Interviewer: The target is the ferrous iron transporter FeoA-like domain-containing protein: MEQSILSELAVKGDCKVLKIAGDRAIKKRLLEMGFVKGTEIYVEKVAPLGDPMELVLKGYHLSLRRDEAKHVFIEKL

The starting antibody Fv, numbered sequentially along each chain, is: VH: QVQLVESGPGRVKPSQTLSLTCTVSGDSISKPLVDWNWIRQPAGKELEWIGRIFSDGSTNYNPSLKSRVTISVDRSKNEFSLTLNSVTAADTAVYFCGRYSPRTGLEYWGQGTLVTVSS VL: AIQMTQSPSTLSASVGDRVTITCRASQDISNYLAWYQQKPGKAPKLLIYDASTLQSGVPTRFSGSGSGTEFTLTISSLQPDDFASYYCQQYYGLLTFGRGTKVEIK

A model of the two together, with the target as the first chain:
Amino acid sequence: MEQSILSELAVKGDCKVLKIAGDRAIKKRLLEMGFVKGTEIYVEKVAPLGDPMELVLKGYHLSLRRDEAKHVFIEKL
Amino acid sequence: QVQLVESGPGRVKPSQTLSLTCTVSGDSISKPLVDWNWIRQPAGKELEWIGRIFSDGSTNYNPSLKSRVTISVDRSKNEFSLTLNSVTAADTAVYFCGRYSPRTGLEYWGQGTLVTVSS
Amino acid sequence: AIQMTQSPSTLSASVGDRVTITCRASQDISNYLAWYQQKPGKAPKLLIYDASTLQSGVPTRFSGSGSGTEFTLTISSLQPDDFASYYCQQYYGLLTFGRGTKVEIK
């Protein structure tokens, strides 16, 4: 099993969510955005300054800052 | 190479249920980060997206059809299916299945199958 | 749902003409737009994705441009094989297609 964090995944990378870390507020927010165990994520691009990341989860696009994404533990696919 | 083939009855009576199957070869229906779509086109008219099913079995449906549509997967047969309830003449169309990837969109389509709704 | 407004609905052109087809999205869709070619009795064929990226095997006379809400497909010099219908399709949200443009021989 290869475990890493979402904020470190390269552009055009694929992953599956393993777990969410961080305090109660950040966990609640990330879960509400759809970051649950087993969710598949595609890193589509990053903004010109390297942040935020643009992701695809189940057909919708969202921007996530790297300081949020570091709380998402992933398995690279 | 990836191939998709639609199958099902070519004629369905009004008020009955339309059922179609898409057989996938050259790829796994369980492949991560792709989703499996149904699209239809009435004769001489526009393409209409019907819905999709993801690798985990969750679905999205066109809001205009959502109350009548079910899309499902049979992993053992490497197939996914469309069920459309309570059909009318307005549901007469060519039905296509397709694989979507966030990398390249709807790159792979089946050839399409005509379904006619008539008495 | 994100509505795609495609124009013109029909376009008459001769071999060698420069052809331009436009699509407008009802909201900002970034560059999440594809273009398809469809010939009668056939499934649509992907030409362009991400607004401007040419699909492998598609002739370079096809090009796409735009972002946000306005997008253009251009055929720089129309060939006999290009008489077909063309559709835009957004994938920012739930998939929706433009109504199509039929390119006919003049």

Designer: Every structure here, and every gain, loss or lack of change in binding, is computed rather than measured.

Interviewer: What happens with VH S58P, VH P102Y and VL Y92E?

Designer: VH S58 hydrogen-bonds to target K58, VH P102 rests against target Y42 and V56, and VL Y92 lies against target H61. With all three replaced, computed binding drops sharply. No reliable pose emerges, so the loss cannot be traced to one mutation.

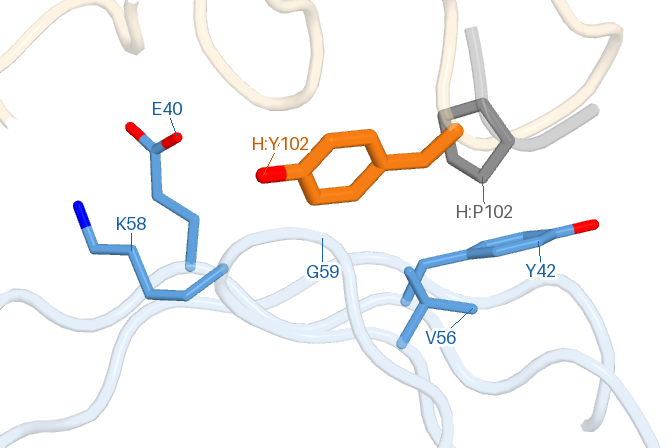
VH P102Y is shown with target E40, Y42, V56, K58 and G59, with the old side chain gray, the new one orange and target residues blue. Each close-up shows one of several predicted models, with close polar atoms joined by dashes; the text counts only contacts that most of the models share.

Interviewer: What about VH D56N?

Designer: VH D56 forms a salt bridge with target K58. The mutant is expected to be a much weaker binder. Its placement is uncertain, but asparagine is nearly the same size as aspartate, which suggests that the negative charge matters.

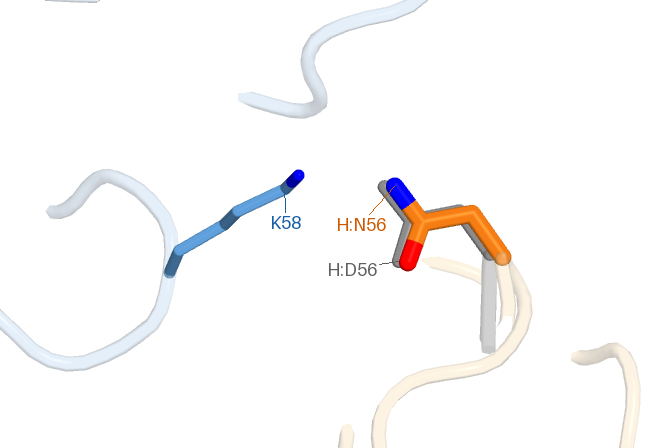
VH D56N is overlaid on the baseline pose beside target K58.

Interviewer: And VH F54Y?

Designer: The phenylalanine sits against target K58 and G59. Predicted binding is greatly reduced, and there is no dependable pose. Tyrosine adds only a hydroxyl, so perhaps that group lacks room or a hydrogen-bond partner.

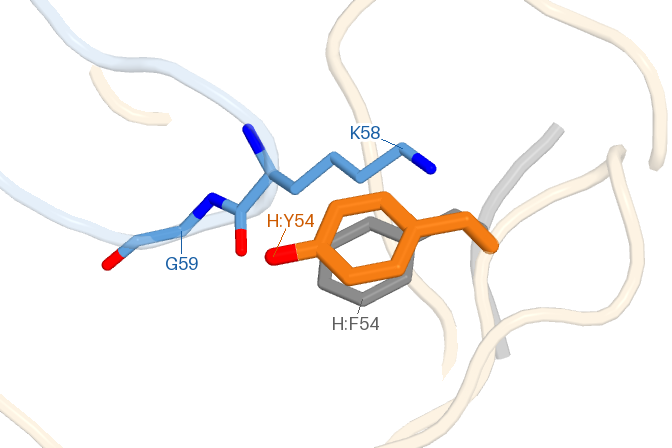
VH F54Y is shown with target K58 and G59.

Interviewer: How does VH S55K fare?

Designer: The serine hydrogen-bonds to target E40. Predicted binding is essentially unchanged, and the starting design remains the baseline. Lysine makes a salt bridge with target E40, and VL D50 gains one with target K12, but VH P32 loses its packing against target L77 and VH F54 against target G59. These changes may cancel out.

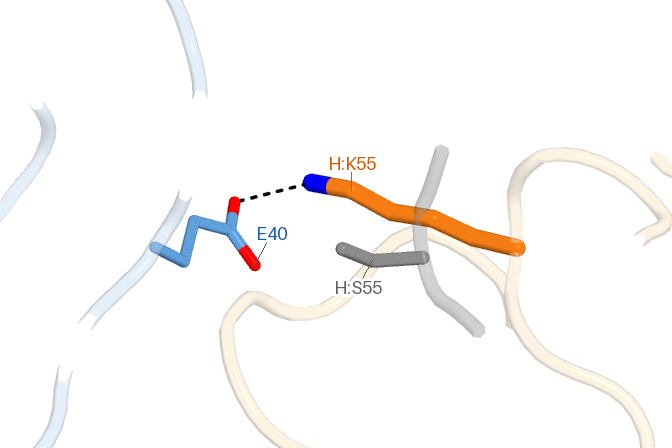
VH S55K is shown beside target E40.

Interviewer: What comes of VH R52L, VH N60Y and VL Y32G?

Designer: VH R52 grazes target K58 and G59, and VH N60 just reaches that lysine. VL Y32 is more involved, hydrogen-bonding to target E44 and E54 and packing against target E44 and H61. This design is predicted to bind far worse. Removing the ring is a plausible cause, though without a trustworthy pose the VH mutations cannot be excluded.

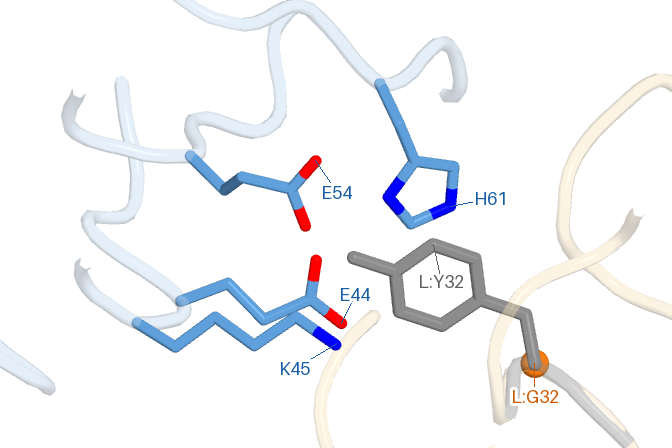
VL Y32G is overlaid on the baseline pose with target E44, K45, E54 and H61.

Interviewer: What about VH N60Q alone?

Designer: The asparagine makes only glancing contact with target K58. Computed binding goes up, and this design becomes the baseline. Glutamine hydrogen-bonds to the backbone of target K58 and packs against target Y60, although VH F54 loses its packing against target G59. The extra methylene probably brings the amide within reach of the backbone.

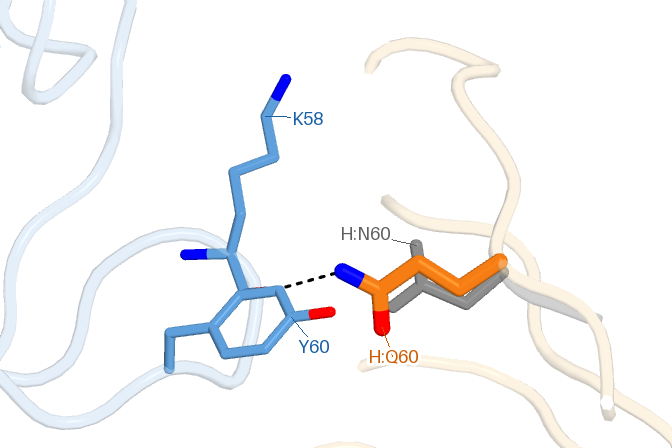
VH N60Q is shown with target K58 and Y60.

Interviewer: How do VH F54Q, VL Y32S and VL D50S do together?

Designer: VH F54 leans on target K58, while VL Y32 hydrogen-bonds to target E44 and packs against it and target H61. VL D50 sits near the like charge of target E44. Predicted binding falls steeply, with no well-defined complex. Losing both aromatic rings may outweigh any relief from charge repulsion.

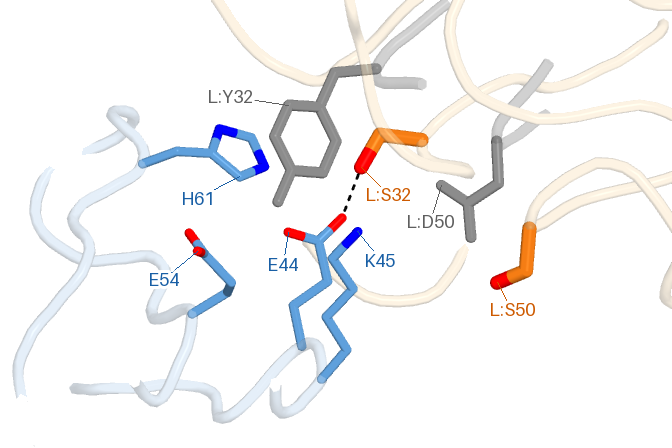
VL Y32S and VL D50S are shown with target E44, K45, E54 and H61.

Interviewer: And VL Y32Q by itself?

Designer: It replaces that same tyrosine against target E44 and H61. Predicted binding is reduced, so the baseline stays. Glutamine keeps the hydrogen bond and the packing partners. VL N31 loses a hydrogen bond to target K45, but VL D50 trades its proximity to target E44 for a salt bridge with target K12, and VL Y92 gains a backbone hydrogen bond to target H61. These contacts do not readily explain the decline.

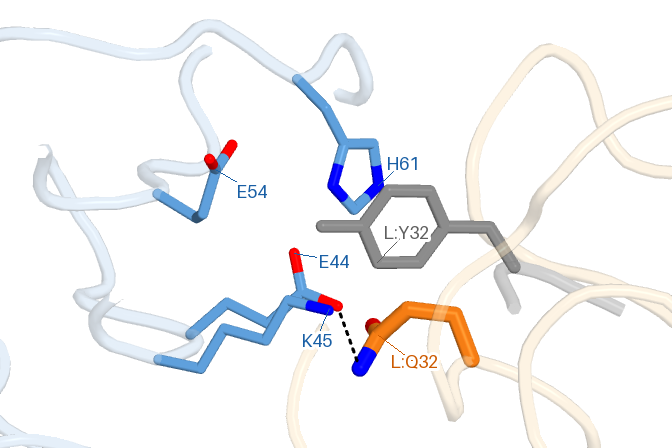
VL Y32Q is shown with target E44, K45, E54 and H61.

Interviewer: What happens with VL Y32H and VL Y91R?

Designer: VL Y32 contacts target E44 and H61, while VL Y91 packs against target H61 and makes a backbone hydrogen bond to it. The pair is expected to give a stronger binder, and both enter the baseline. VL H32 hydrogen-bonds to and packs against target H61, and VL R91 keeps the backbone bond, though VL N31 lets go of target K45. Arginine may suit the acidic patch around target E44 and E54, but neither mutation is isolated.

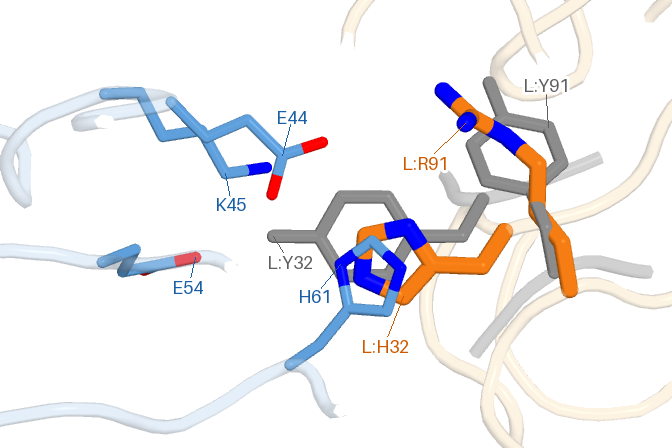
VL Y32H and VL Y91R are shown with target E44, K45, E54 and H61.

Interviewer: What about VH S58E, VH G105P and VL Y92K?

Designer: VH S58 hydrogen-bonds to target K58, VH G105 has no lasting target contact, and VL Y92 now only skims target G59, Y60 and H61. Predicted binding is improved, and all three are carried forward. VH E58 packs against target K58 and forms a salt bridge with it, VL K92 makes a backbone-to-backbone hydrogen bond with target H61, and VH P105 still has no steady partner. Another carboxylate beside the target lysine is an appealing explanation, but proline might also stiffen CDR-H3, and the credit belongs to the set.

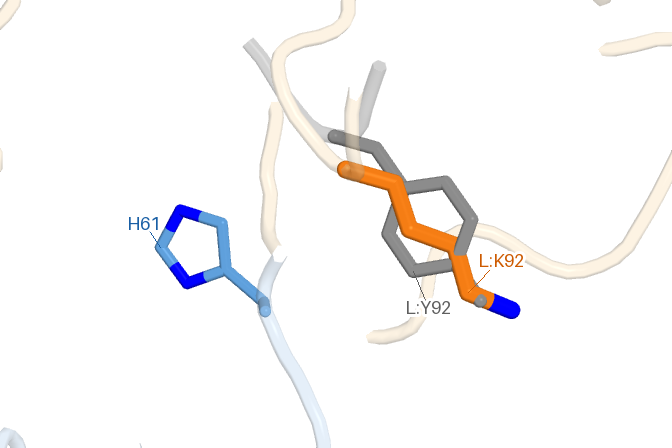
VL Y92K is shown beside target H61.

Interviewer: How does VL L94W fare?

Designer: In this baseline the leucine nestles against target Y60. Computed binding goes down, so leucine stays. Tryptophan hardly reaches target Y60 despite its size, and VH L33 loses its packing against target Y42. The rigid ring probably fits this spot less well.

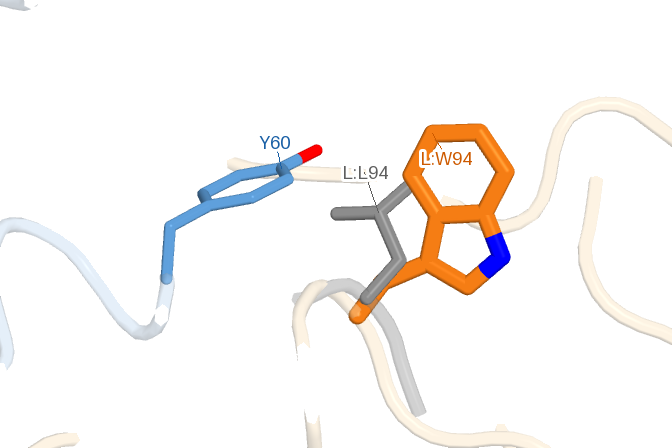
VL L94W is shown beside target Y60.

Interviewer: And VH L33S with VL H32I?

Designer: VH L33 lies across target D14, E40, I41 and Y42, with a backbone hydrogen bond to target E40. VL H32 now hydrogen-bonds to target E54 and H61 and packs against the latter. The design is predicted to bind much worse. Serine keeps the backbone bond and adds a hydrogen bond to target D14, but loses the packing. Isoleucine keeps the packing but loses the hydrogen bonds. Either loss could matter, and a regained bond from VL N31 to target K45 does not appear to compensate.

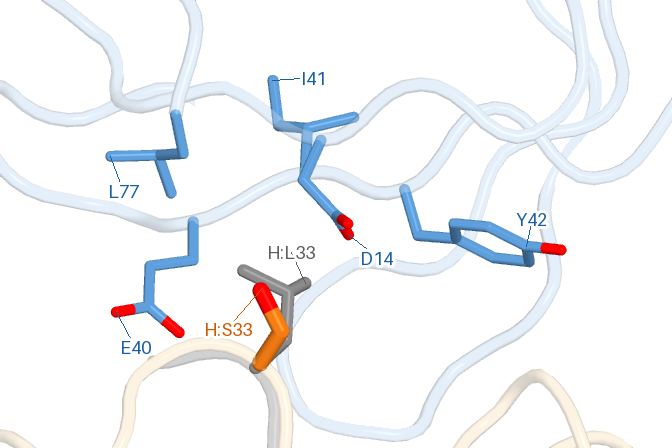
VH L33S is shown with target D14, E40, I41, Y42 and L77.

Interviewer: What comes of VH L33G, VH F54W and VL L94E?

Designer: VH L33 covers the patch around target I41, VH F54 meets target K58, and VL L94 meets target Y60. A large drop in computed binding follows. Glycine retains only the backbone bond to target E40, tryptophan still contacts target K58, and glutamate merely brushes target Y60. The hydrogen bonds from VH S55 to target E40 and from VH Q60 to target K58 also disappear. Altered nonpolar packing may unsettle the neighboring polar contacts.

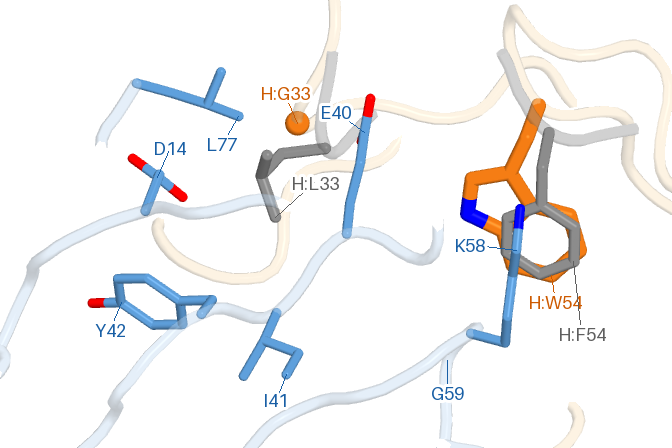
VH L33G and VH F54W are shown with target D14, E40, I41, Y42, K58, G59 and L77.

Interviewer: What does VH T104R do?

Designer: The threonine makes no consistent contact with the target. Predicted binding is about the same, and the mutation is not kept. VH P32 gains packing against target E40, but arginine finds no steady partner either, which may be why its charge adds little.

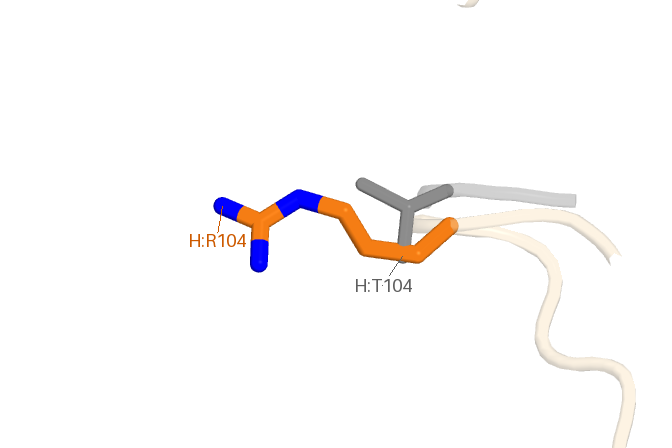
VH T104R is shown with no target residue close enough to draw.

Interviewer: How about VH Q60N, VL H32Y and VL R91N?

Designer: VH Q60 bonds to the backbone of target K58, and VL H32 to target E54 and H61. In this baseline VL R91 has a salt bridge with target E44, besides its backbone bond to target H61. The result is expected to be a far weaker binder. VH N60 only grazes target K58 and Y60, VL Y32 bonds to target E44 and packs against target H61, and VL N91 keeps just the backbone bond. VH E58 also loses packing against target K58. The losses seem to outweigh contacts gained elsewhere with target G59 and K45.

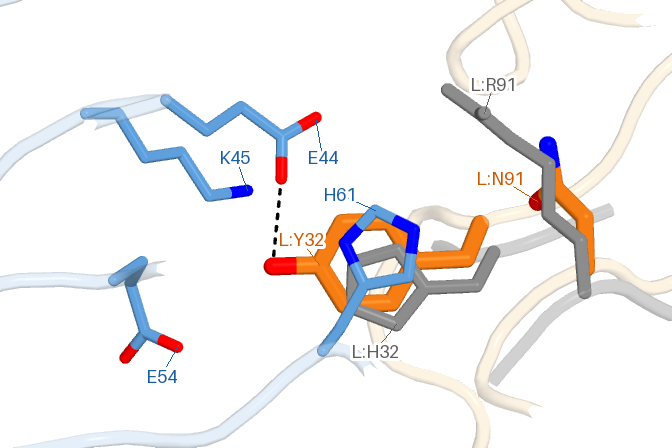
VL H32Y and VL R91N are shown with target E44, K45, E54 and H61.

Interviewer: And VH E58T, VH Y100H and VH R103Q?

Designer: VH E58 pairs with target K58, and VH Y100 lightly touches target H61. VH R103 forms a salt bridge with target D14, bonds to the backbone of target K12 and rests on target Y42. Predicted binding is much reduced. VH T58 offers a hydrogen bond to target K58, VH H100 has no stable contact, and VH Q103 keeps only the packing. The missing salt bridges are the likeliest cause, though their shares are unknown.

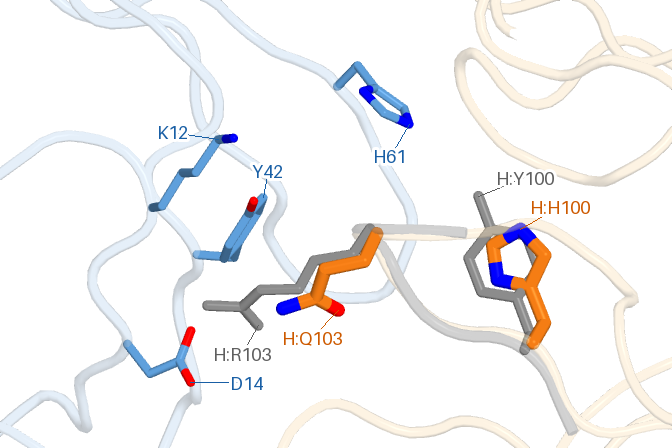
VH R103Q and VH Y100H are shown with target K12, D14, Y42 and H61.

Interviewer: What happens with VH L33A, VL D50T and VL G93L?

Designer: VH L33 spans target D14, E40, I41 and Y42, VL D50 lies near target E44, and VL G93 skirts target G59 and Y60. Computed binding goes far down, and the pose is too uncertain to read. Alanine may be too short to cover the patch, or leucine may crowd the spot glycine occupies.

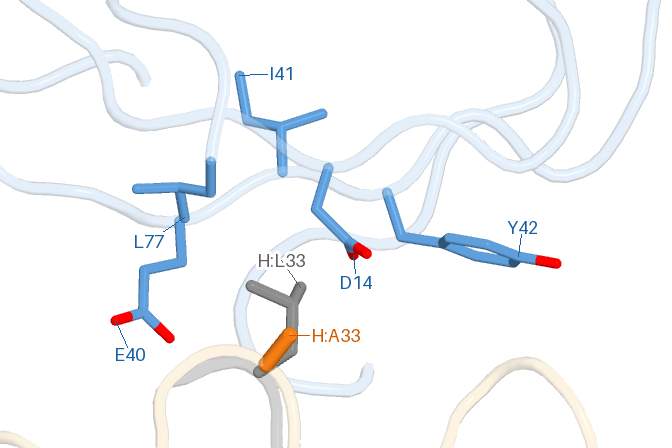
VH L33A is shown with target D14, E40, I41, Y42 and L77.

Interviewer: Which design comes out best overall?

Designer: The one carrying VH S58E, N60Q and G105P with VL Y32H, Y91R and Y92K. It is predicted to bind far better than the start, and its interface is modelled with confidence: VH: QVQLVESGPGRVKPSQTLSLTCTVSGDSISKPLVDWNWIRQPAGKELEWIGRIFSDGETQYNPSLKSRVTISVDRSKNEFSLTLNSVTAADTAVYFCGRYSPRTPLEYWGQGTLVTVSS VL: AIQMTQSPSTLSASVGDRVTITCRASQDISNHLAWYQQKPGKAPKLLIYDASTLQSGVPTRFSGSGSGTEFTLTISSLQPDDFASYYCQQRKGLLTFGRGTKVEIK

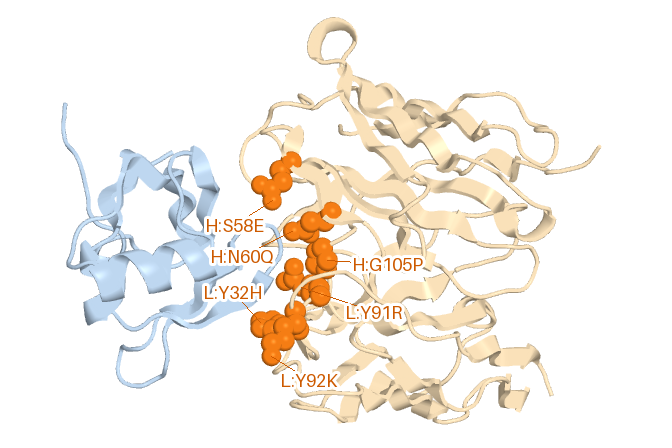
The whole final complex is shown with the target pale blue, the binder pale orange and side chains that differ from the start as orange spheres.

Interviewer: What does this target want from a binder?

Designer: The predictions favor surrounding target K58 with acidic side chains at VH 56 and 58, phenylalanine at VH 54, and a glutamine at VH 60 that reaches its backbone. Along the target's strands, they favor leucine at VH 33 and proline at VH 102 for packing around target Y42, a polar partner for target E40 at VH 55, and arginine at VH 103 facing target D14. In VL, they favor histidine at 32 together with arginine at 91 against target E44, E54 and H61, backbone bonds from VL 91 and 92 to target H61, and leucine at VL 94 against target Y60.

Single mutations argue against neutralizing VH D56, adding a hydroxyl to VH F54, putting glutamine at VL 32 or putting tryptophan at VL 94. Shrinking VH L33 and removing the charges at VH 58, VH 103 or VL 91 also look unfavorable, though that evidence comes only from combined mutations.